# Reshaping a nanobody against a RanBP2-type domain

The target, a RanBP2-type domain-containing protein from Oleiagrimonas, possibly one domain of it: MTREPEIYCPACQWHPRGDSRWICARSKGGCGTRWNTFWTGGCCPGCGHHWETTQCLVCKKVSPHVDWYHFPPEEEAQREKAREVTA

The starting binder, a 118-residue nanobody: QVQLVESGGGLVQPGGSLRLSCVDSRSHSSYYFKNWYRQAPGKERELVAALPVNGETGYADSVKGRFTISRDNAKNTVYLQMRDLKPEDTAVYYCNLPSPFDPSSSPWGQGTQVTVSS

The predicted pose of the binder on its target:
Amino acid sequence: MTREPEIYCPACQWHPRGDSRWICARSKGGCGTRWNTFWTGGCCPGCGHHWETTQCLVCKKVSPHVDWYHFPPEEEAQREKAREVTA
Amino acid sequence: QVQLVESGGGLVQPGGSLRLSCVDSRSHSSYYFKNWYRQAPGKERELVAALPVNGETGYADSVKGRFTISRDNAKNTVYLQMRDLKPEDTAVYYCNLPSPFDPSSSPWGQGTQVTVSS
């Protein structure tokens, strides 16, 4: 099975939609580009700036960008391994 | 040490099709994001297509419905299928495989030229 993470806000568990857009804020040295930050893993496609934090569009809390990625717990990883063996 | 090699570009008439390929030289890919960019002369580089880890594919409005991003994990290859090509699609096309867990700059390959002219 896949080991792909689920993406949601670590504070309020909001799941970004495909049409969600963030801004590469000029006030923080960005270029003003609007994009879905989860298309690129936090990298602005306009200027290449890598954003280490991401603000939730619902609860407005700023969290480390990597905290938005939630990998399966160890128990789920073990079930995935068992499926490989038994399948 | 990561090296991305784009290929499949060329000269094509308007309305034509091309399939671009991006080969990742690593033995297997654990990257969760696969992107295609393009840059026309005198213009800024722009994101064209994105195949994210979990969620919908993303496309620039100018290519939506005409371009399709896909992958073949057995070949460590990412594709961009381009249909109904227009002169404004003329650009150098680049792939990029970013990782949020390694925020170092991802190296760019040399790209592959696509030219659409009558």

The site took in the target's helical residues F38, W39, T40 and V66, along with loop residues including E4 to I7, G41, P45, H50, Y69 and F71. The nanobody met it with all three CDR loops and part of its framework. Numbering runs sequentially along each chain, without an antibody scheme.

Nothing here was measured: every structure and every effect on binding is a prediction. Each mutant was made from the best design so far and compared with it. Replacements were always in the binder.

## G to Q at position 58

We began in CDR2, where G58 only grazed the target's W39. Replacing it with Q was predicted to impair binding. Q58 packed against W39, but the binder's A50 lost that same ring and its P98 lost the target's T40. The added side chain probably displaced its neighbours, and G stayed.

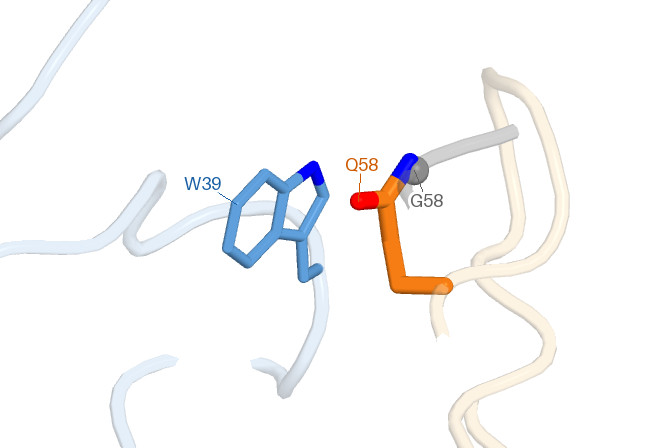
G to Q at position 58 beside target W39, with the old side chain gray, the new one orange and target residues blue. Only one of the repeated predictions is pictured each time, with dashes for its possible hydrogen bonds; some don't hold up in repeat predictions, and the text doesn't count them.

## N to M at position 35

N35, in CDR1, hydrogen-bonded to the backbone of the target's W39. M in its place was predicted to impair binding severely, and was dropped. The mutant had no reliable pose, plausibly because M cannot donate that hydrogen bond.

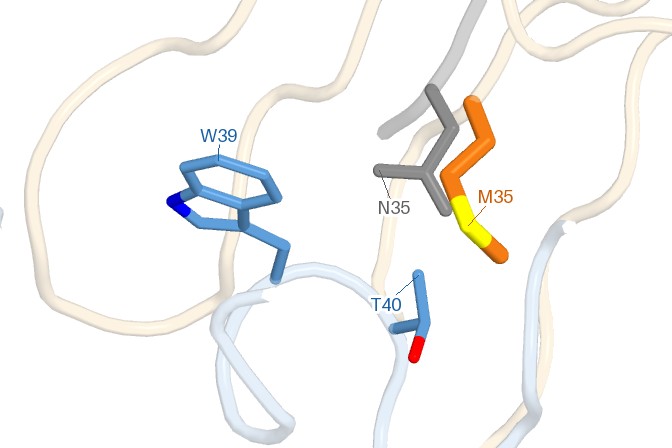
N to M at position 35, with target W39 and T40.

## P to Q at position 100

In CDR3, P100 lay against the target's G41 and Y69. The replacement with Q was predicted to impair binding greatly, so P remained. No convincing complex emerged; a polar amide may be a poor partner for this aromatic patch.

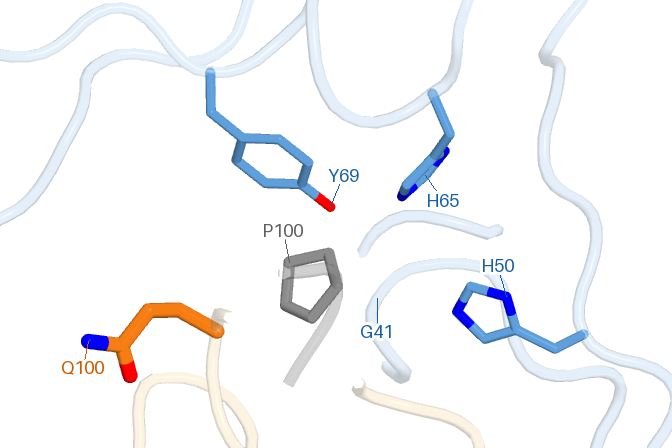
P to Q at position 100, with target G41, H50, H65 and Y69.

## N to R at position 54

N54, in CDR2, hydrogen-bonded to the backbone of the target's P5. With R, predicted binding was essentially unchanged, and N was retained. R54 kept that bond, added one to the E4 backbone, formed a salt bridge with E6 and packed on I7. Perhaps the cost of immobilizing a long, well-hydrated side chain cancelled those gains.

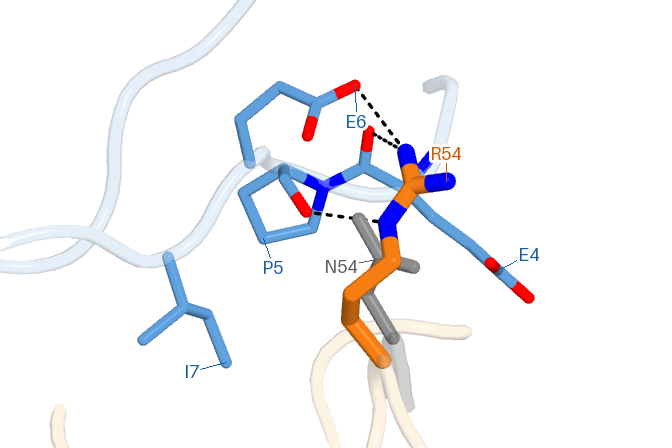
N to R at position 54, with target E4, P5, E6 and I7.

## Y to H at position 32 and P to D at position 98

The binder's Y32 rested on the target's P5 and F71, and its P98 on T40. Changing them to H and D was predicted to impair binding sharply. The discarded mutant had no dependable pose. Putting a charge against T40 could have been costly, but either replacement might be responsible.

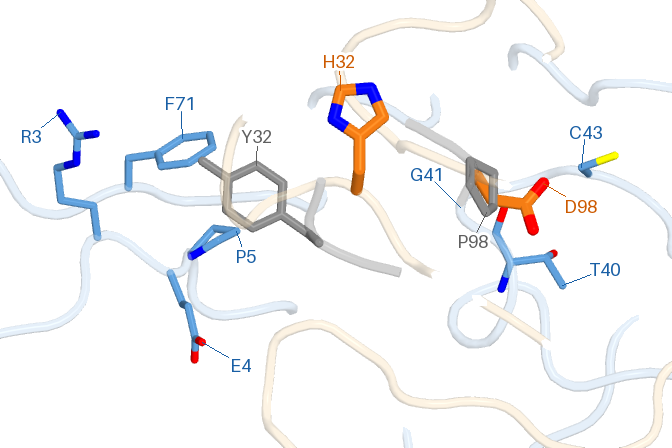
Y to H at position 32 and P to D at position 98, with target residues including P5, T40 and F71.

## Y to L at position 32

Here Y32, the CDR1 contact with the target's P5 and F71, alone became L. Predicted binding held level, and Y stayed. L32 touched P5 but lost F71, suggesting that an aromatic ring was dispensable here.

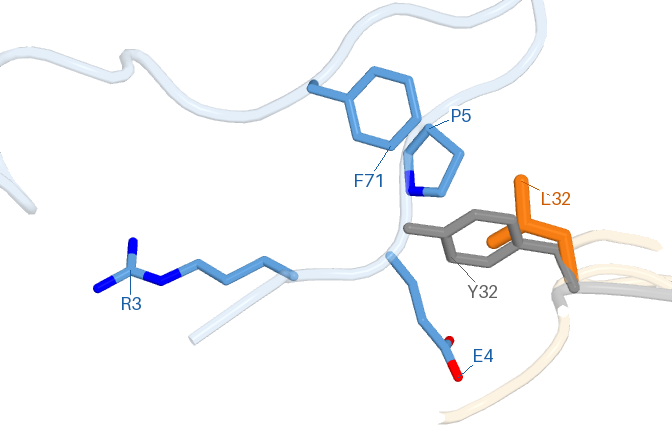
Y to L at position 32, with target R3, E4, P5 and F71.

## F to I at position 33

Next door, F33 spread across the target's F38, W39, T40, G41 and Y69. Substituting I was predicted to improve binding, and this became the best design so far. Yet I33 packed only on T40, which the binder's P98 no longer touched. The contacts do not explain the gain, though a smaller hydrophobic side chain may have fitted more comfortably.

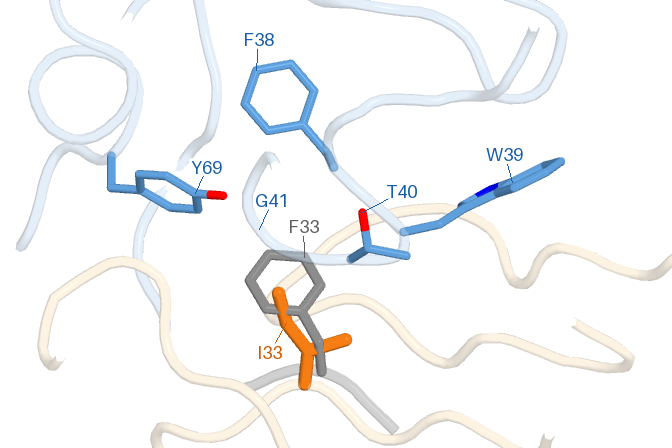
F to I at position 33, with target F38 to G41 and Y69.

## N to D at position 35 and Y to L at position 59

This mutant replaced N35, the partner of the target's W39 backbone, with D, and Y59, which just brushed W39, with L. The pair was predicted to impair binding heavily and was set aside. No stable pose was found. Like M, D lacks the amide donor of N, a likely cause, although L59 was never tested alone.

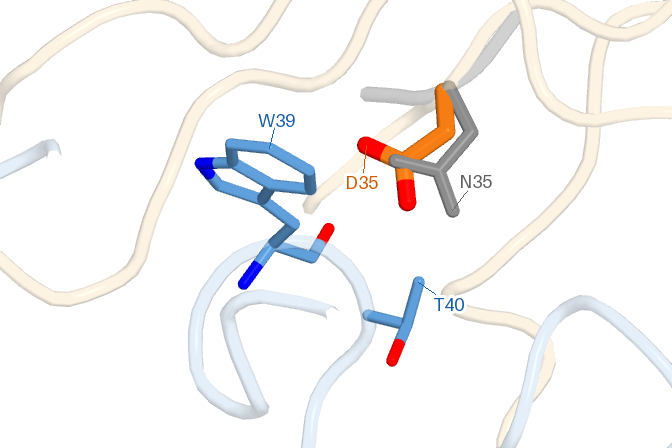
N to D at position 35, with target W39 and T40.

## S to R at position 30 and Y to R at position 31

In CDR1, S30 had no lasting target contact, while Y31 packed on the target's F71. Turning both into R was predicted to improve binding, and both were carried forward. R30 lightly touched the target's E4, R31 kept F71 despite the like charge of target R79 nearby, and the binder's L47 gained W39. Attraction to the target's acidic residues may have helped.

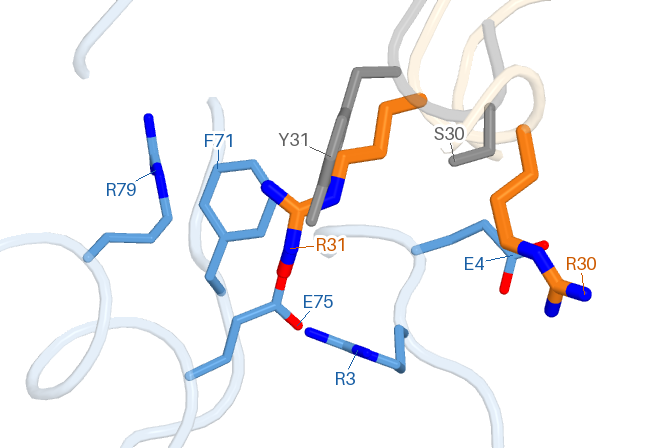
S to R at position 30 and Y to R at position 31, with target R3, E4, F71, E75 and R79.

## V to E at position 53 and P to E at position 103

V53 in CDR2 sat against the target's P5 and Y69, and P103 in CDR3 against its H50. E at both positions was predicted to impair binding drastically, and neither was kept. The pose became uncertain. Either carboxylate may have been unwelcome at a contact previously made by a nonpolar side chain.

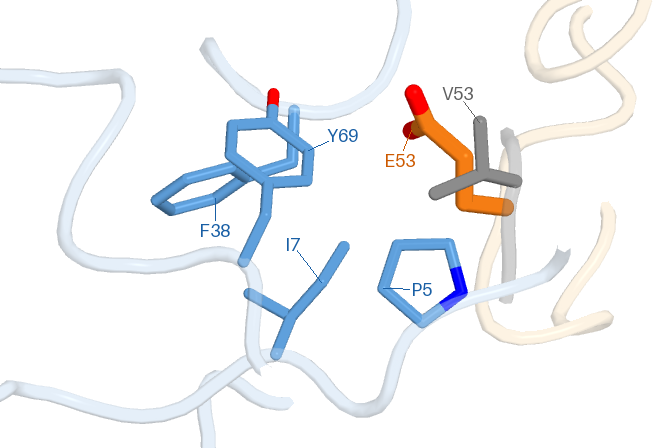
V to E at position 53, with target P5, I7, F38 and Y69.

## S to N at position 99 and P to I at position 100

S99 made no persistent contact, and P100 now touched just the target's Y69. Together, N99 and I100 were predicted to improve binding, giving a new best design so far. N99 stayed free, while I100 packed on both Y69 and F71. The binder's P103 gained target G41 and its S104 gained H50, though its F101 lost Y69. Better hydrophobic packing is a plausible reason, but the replacements were not separated.

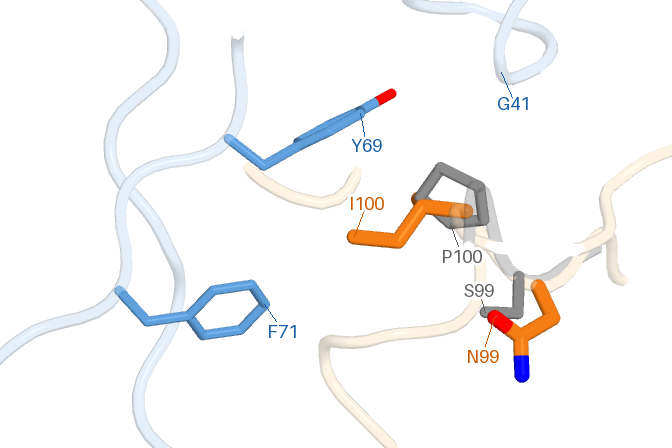
S to N at position 99 and P to I at position 100, with target G41, Y69 and F71.

## N to W at position 54 and E to T at position 56

By now N54 packed on the target's E4 and I7 besides bonding to the P5 backbone, and E56 touched G18. W and T in their places were predicted to impair binding badly, and were rejected. W54 lay on P5, E6 and I7 without the hydrogen bond; T56 only skimmed G18 and W39. The lost bond, the bulk or the loss of E56 could each have mattered.

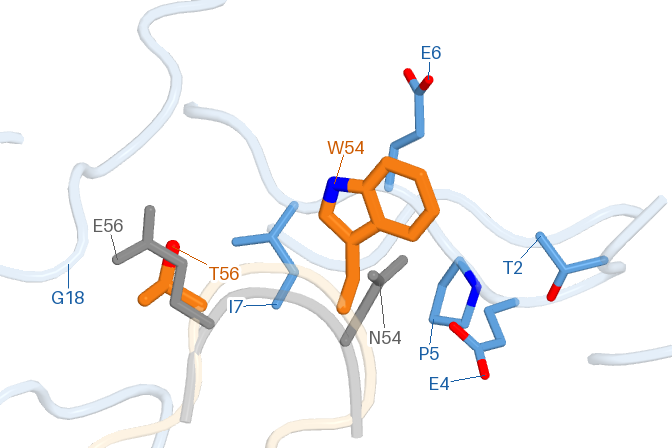
N to W at position 54 and E to T at position 56, with target E4 to I7 and G18.

## S to H at position 104

S104 leaned on the target's H50. An H here made no appreciable difference to predicted binding, so S remained. H104 added a hydrogen bond to H50, which may merely have replaced one with water.

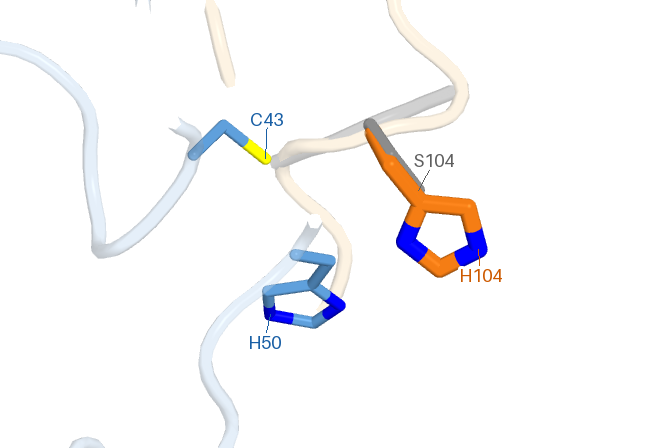
S to H at position 104, with target C43 and H50.

## E to A at position 56 and G to F at position 58

E56 touched the target's G18, and G58 scarcely met W39. The change to A and F was predicted to impair binding and went no further. A56 lost contact, while F58 packed on W39. Despite gains elsewhere, the binder's I33 lost a contact it had acquired with W39, hinting again at crowding, though A56 may share the blame.

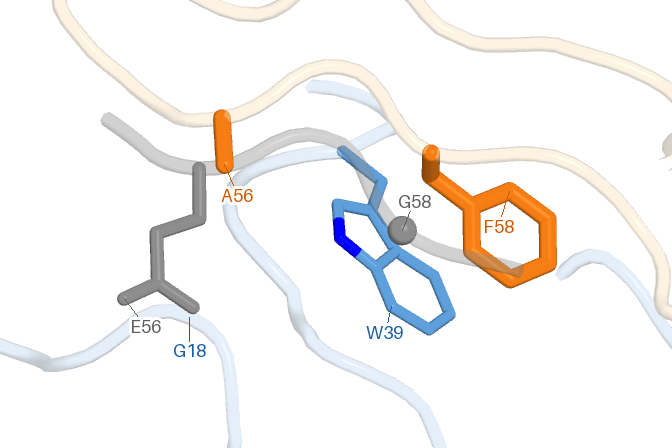
E to A at position 56 and G to F at position 58, with target G18 and W39.

## E to K at position 56 and P to R at position 103

E56, beside the target's G18, became K, while P103, nestled against G41, C43 and H50, became R. This mutant was predicted to impair binding and was not adopted. K56 hardly reached W39. R103 kept H50 and formed a salt bridge with target E52, but left G41 and C43, and the pose shifted. The new charge pair apparently did not repay the disturbance.

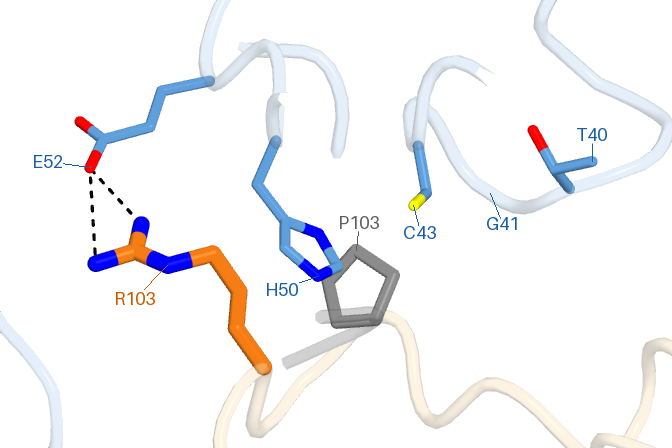
P to R at position 103, with target T40, G41, C43, H50 and E52.

## I to L at position 100 and S to Y at position 104

I100 packed on the target's Y69 and F71, and S104 on H50. Exchanging them for L and Y was predicted to impair binding, so both originals stayed. Those contacts survived, and the L100 backbone bonded to target E84. However, the binder's I33 lost W39, N54 lost I7 and P103 lost G41. With gains elsewhere too, the contacts offer no clear explanation.

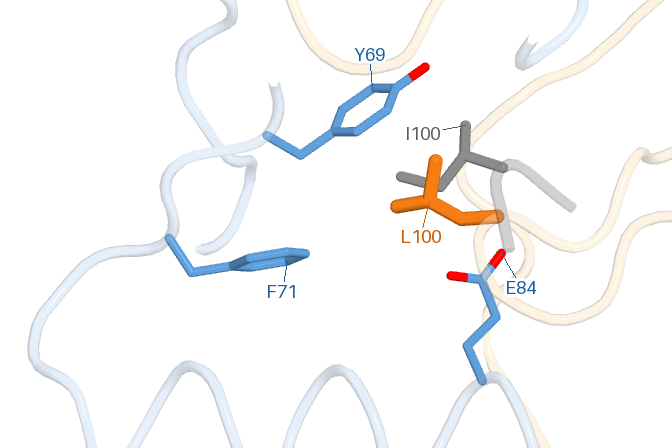
I to L at position 100, with target Y69, F71 and E84.

## R to Y at position 31

R31, lying on the target's F71, was returned to Y. Predicted binding barely moved, and R was kept. Y31 packed on F71 too, while some CDR2 contacts rearranged. This suggests that the earlier gain from the two arginines owed more to R30.

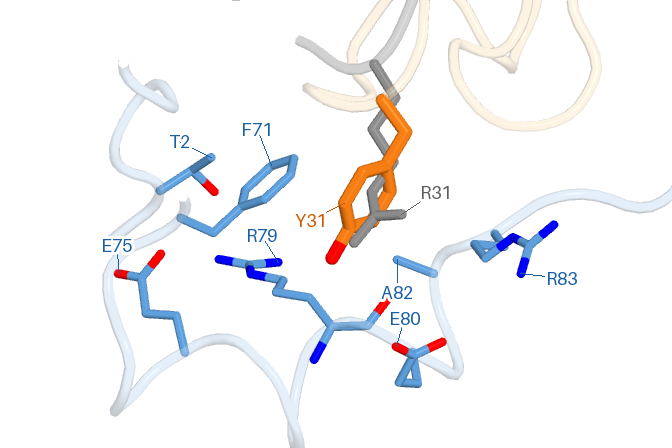
R to Y at position 31, with target residues including F71, E75 and R79.

## G to S at position 58

G58, at the fringe of the target's W39, became S. The replacement was predicted to impair binding, and G stayed. S58 packed on W39 and hydrogen-bonded to it, but the pose moved, the binder's I33 lost W39 and N54 lost its backbone bond. Even a small side chain seemed to be too much here.

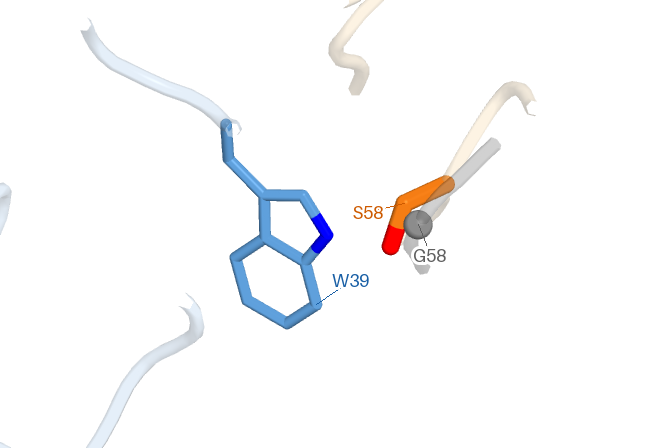
G to S at position 58, with target W39.

## N to S at position 54

N54, bonded to the target's P5 backbone and packed on E4 and I7, was shortened to S. The prediction was for much the same binding, and N remained. S54 gave up E4 but kept I7 and the bond, which, as with R54, may have been what counted.

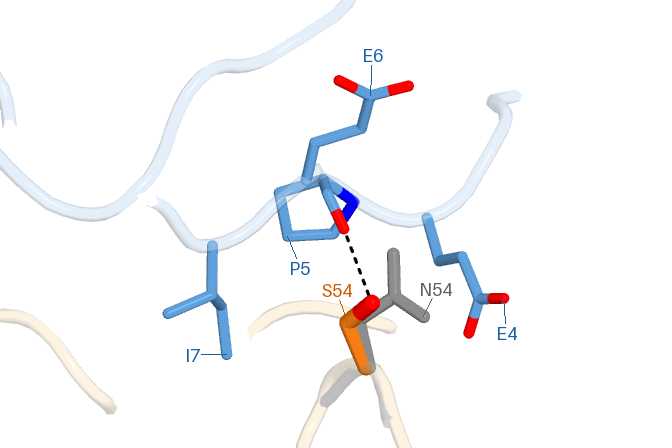
N to S at position 54, with target E4, P5, E6 and I7.

## The design and what this target wants

The best design overall: QVQLVESGGGLVQPGGSLRLSCVDSRSHSRRYIKNWYRQAPGKERELVAALPVNGETGYADSVKGRFTISRDNAKNTVYLQMRDLKPEDTAVYYCNLPNIFDPSSSPWGQGTQVTVSS

It carried S to R at position 30, Y to R at position 31, F to I at position 33, S to N at position 99 and P to I at position 100. It was predicted to bind far better than the start, with a confidently modelled interface.

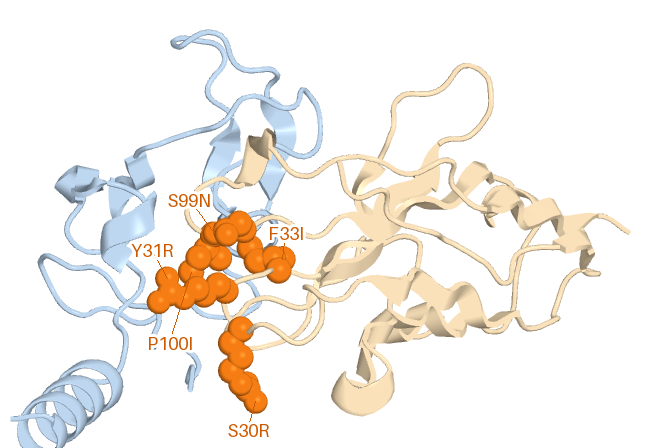
The final complex, target pale blue and binder pale orange, with side chains that differ from the start as orange spheres.

Around the target's W39 and T40, the predictions favor a compact fit: I over F at binder position 33, N35 bonding to the backbone, and G58 leaving room. The binder's L47 and A50 also covered W39, and its Y37 and L47 covered P45, though these were never varied.

For the target's V66, Y69 and F71, they favor nonpolar partners, supplied by the binder's V53, I100 and F101, with P103 against target G41, C43 and H50. Along the target's N-terminal stretch, they favor R30 near E4 and a side chain at position 54 that can bond to the P5 backbone, whether N, S or R. Positions 31 and 32 tolerated the single replacements tried.

The predictions argue against losing the amide at position 35, adding a side chain at 58, or placing Q at 100. Charges at 53, 98 and 103, and replacements of E56, also fared poorly, though only ever in pairs. Extra hydrogen bonds and salt bridges were no guarantee of better predicted binding.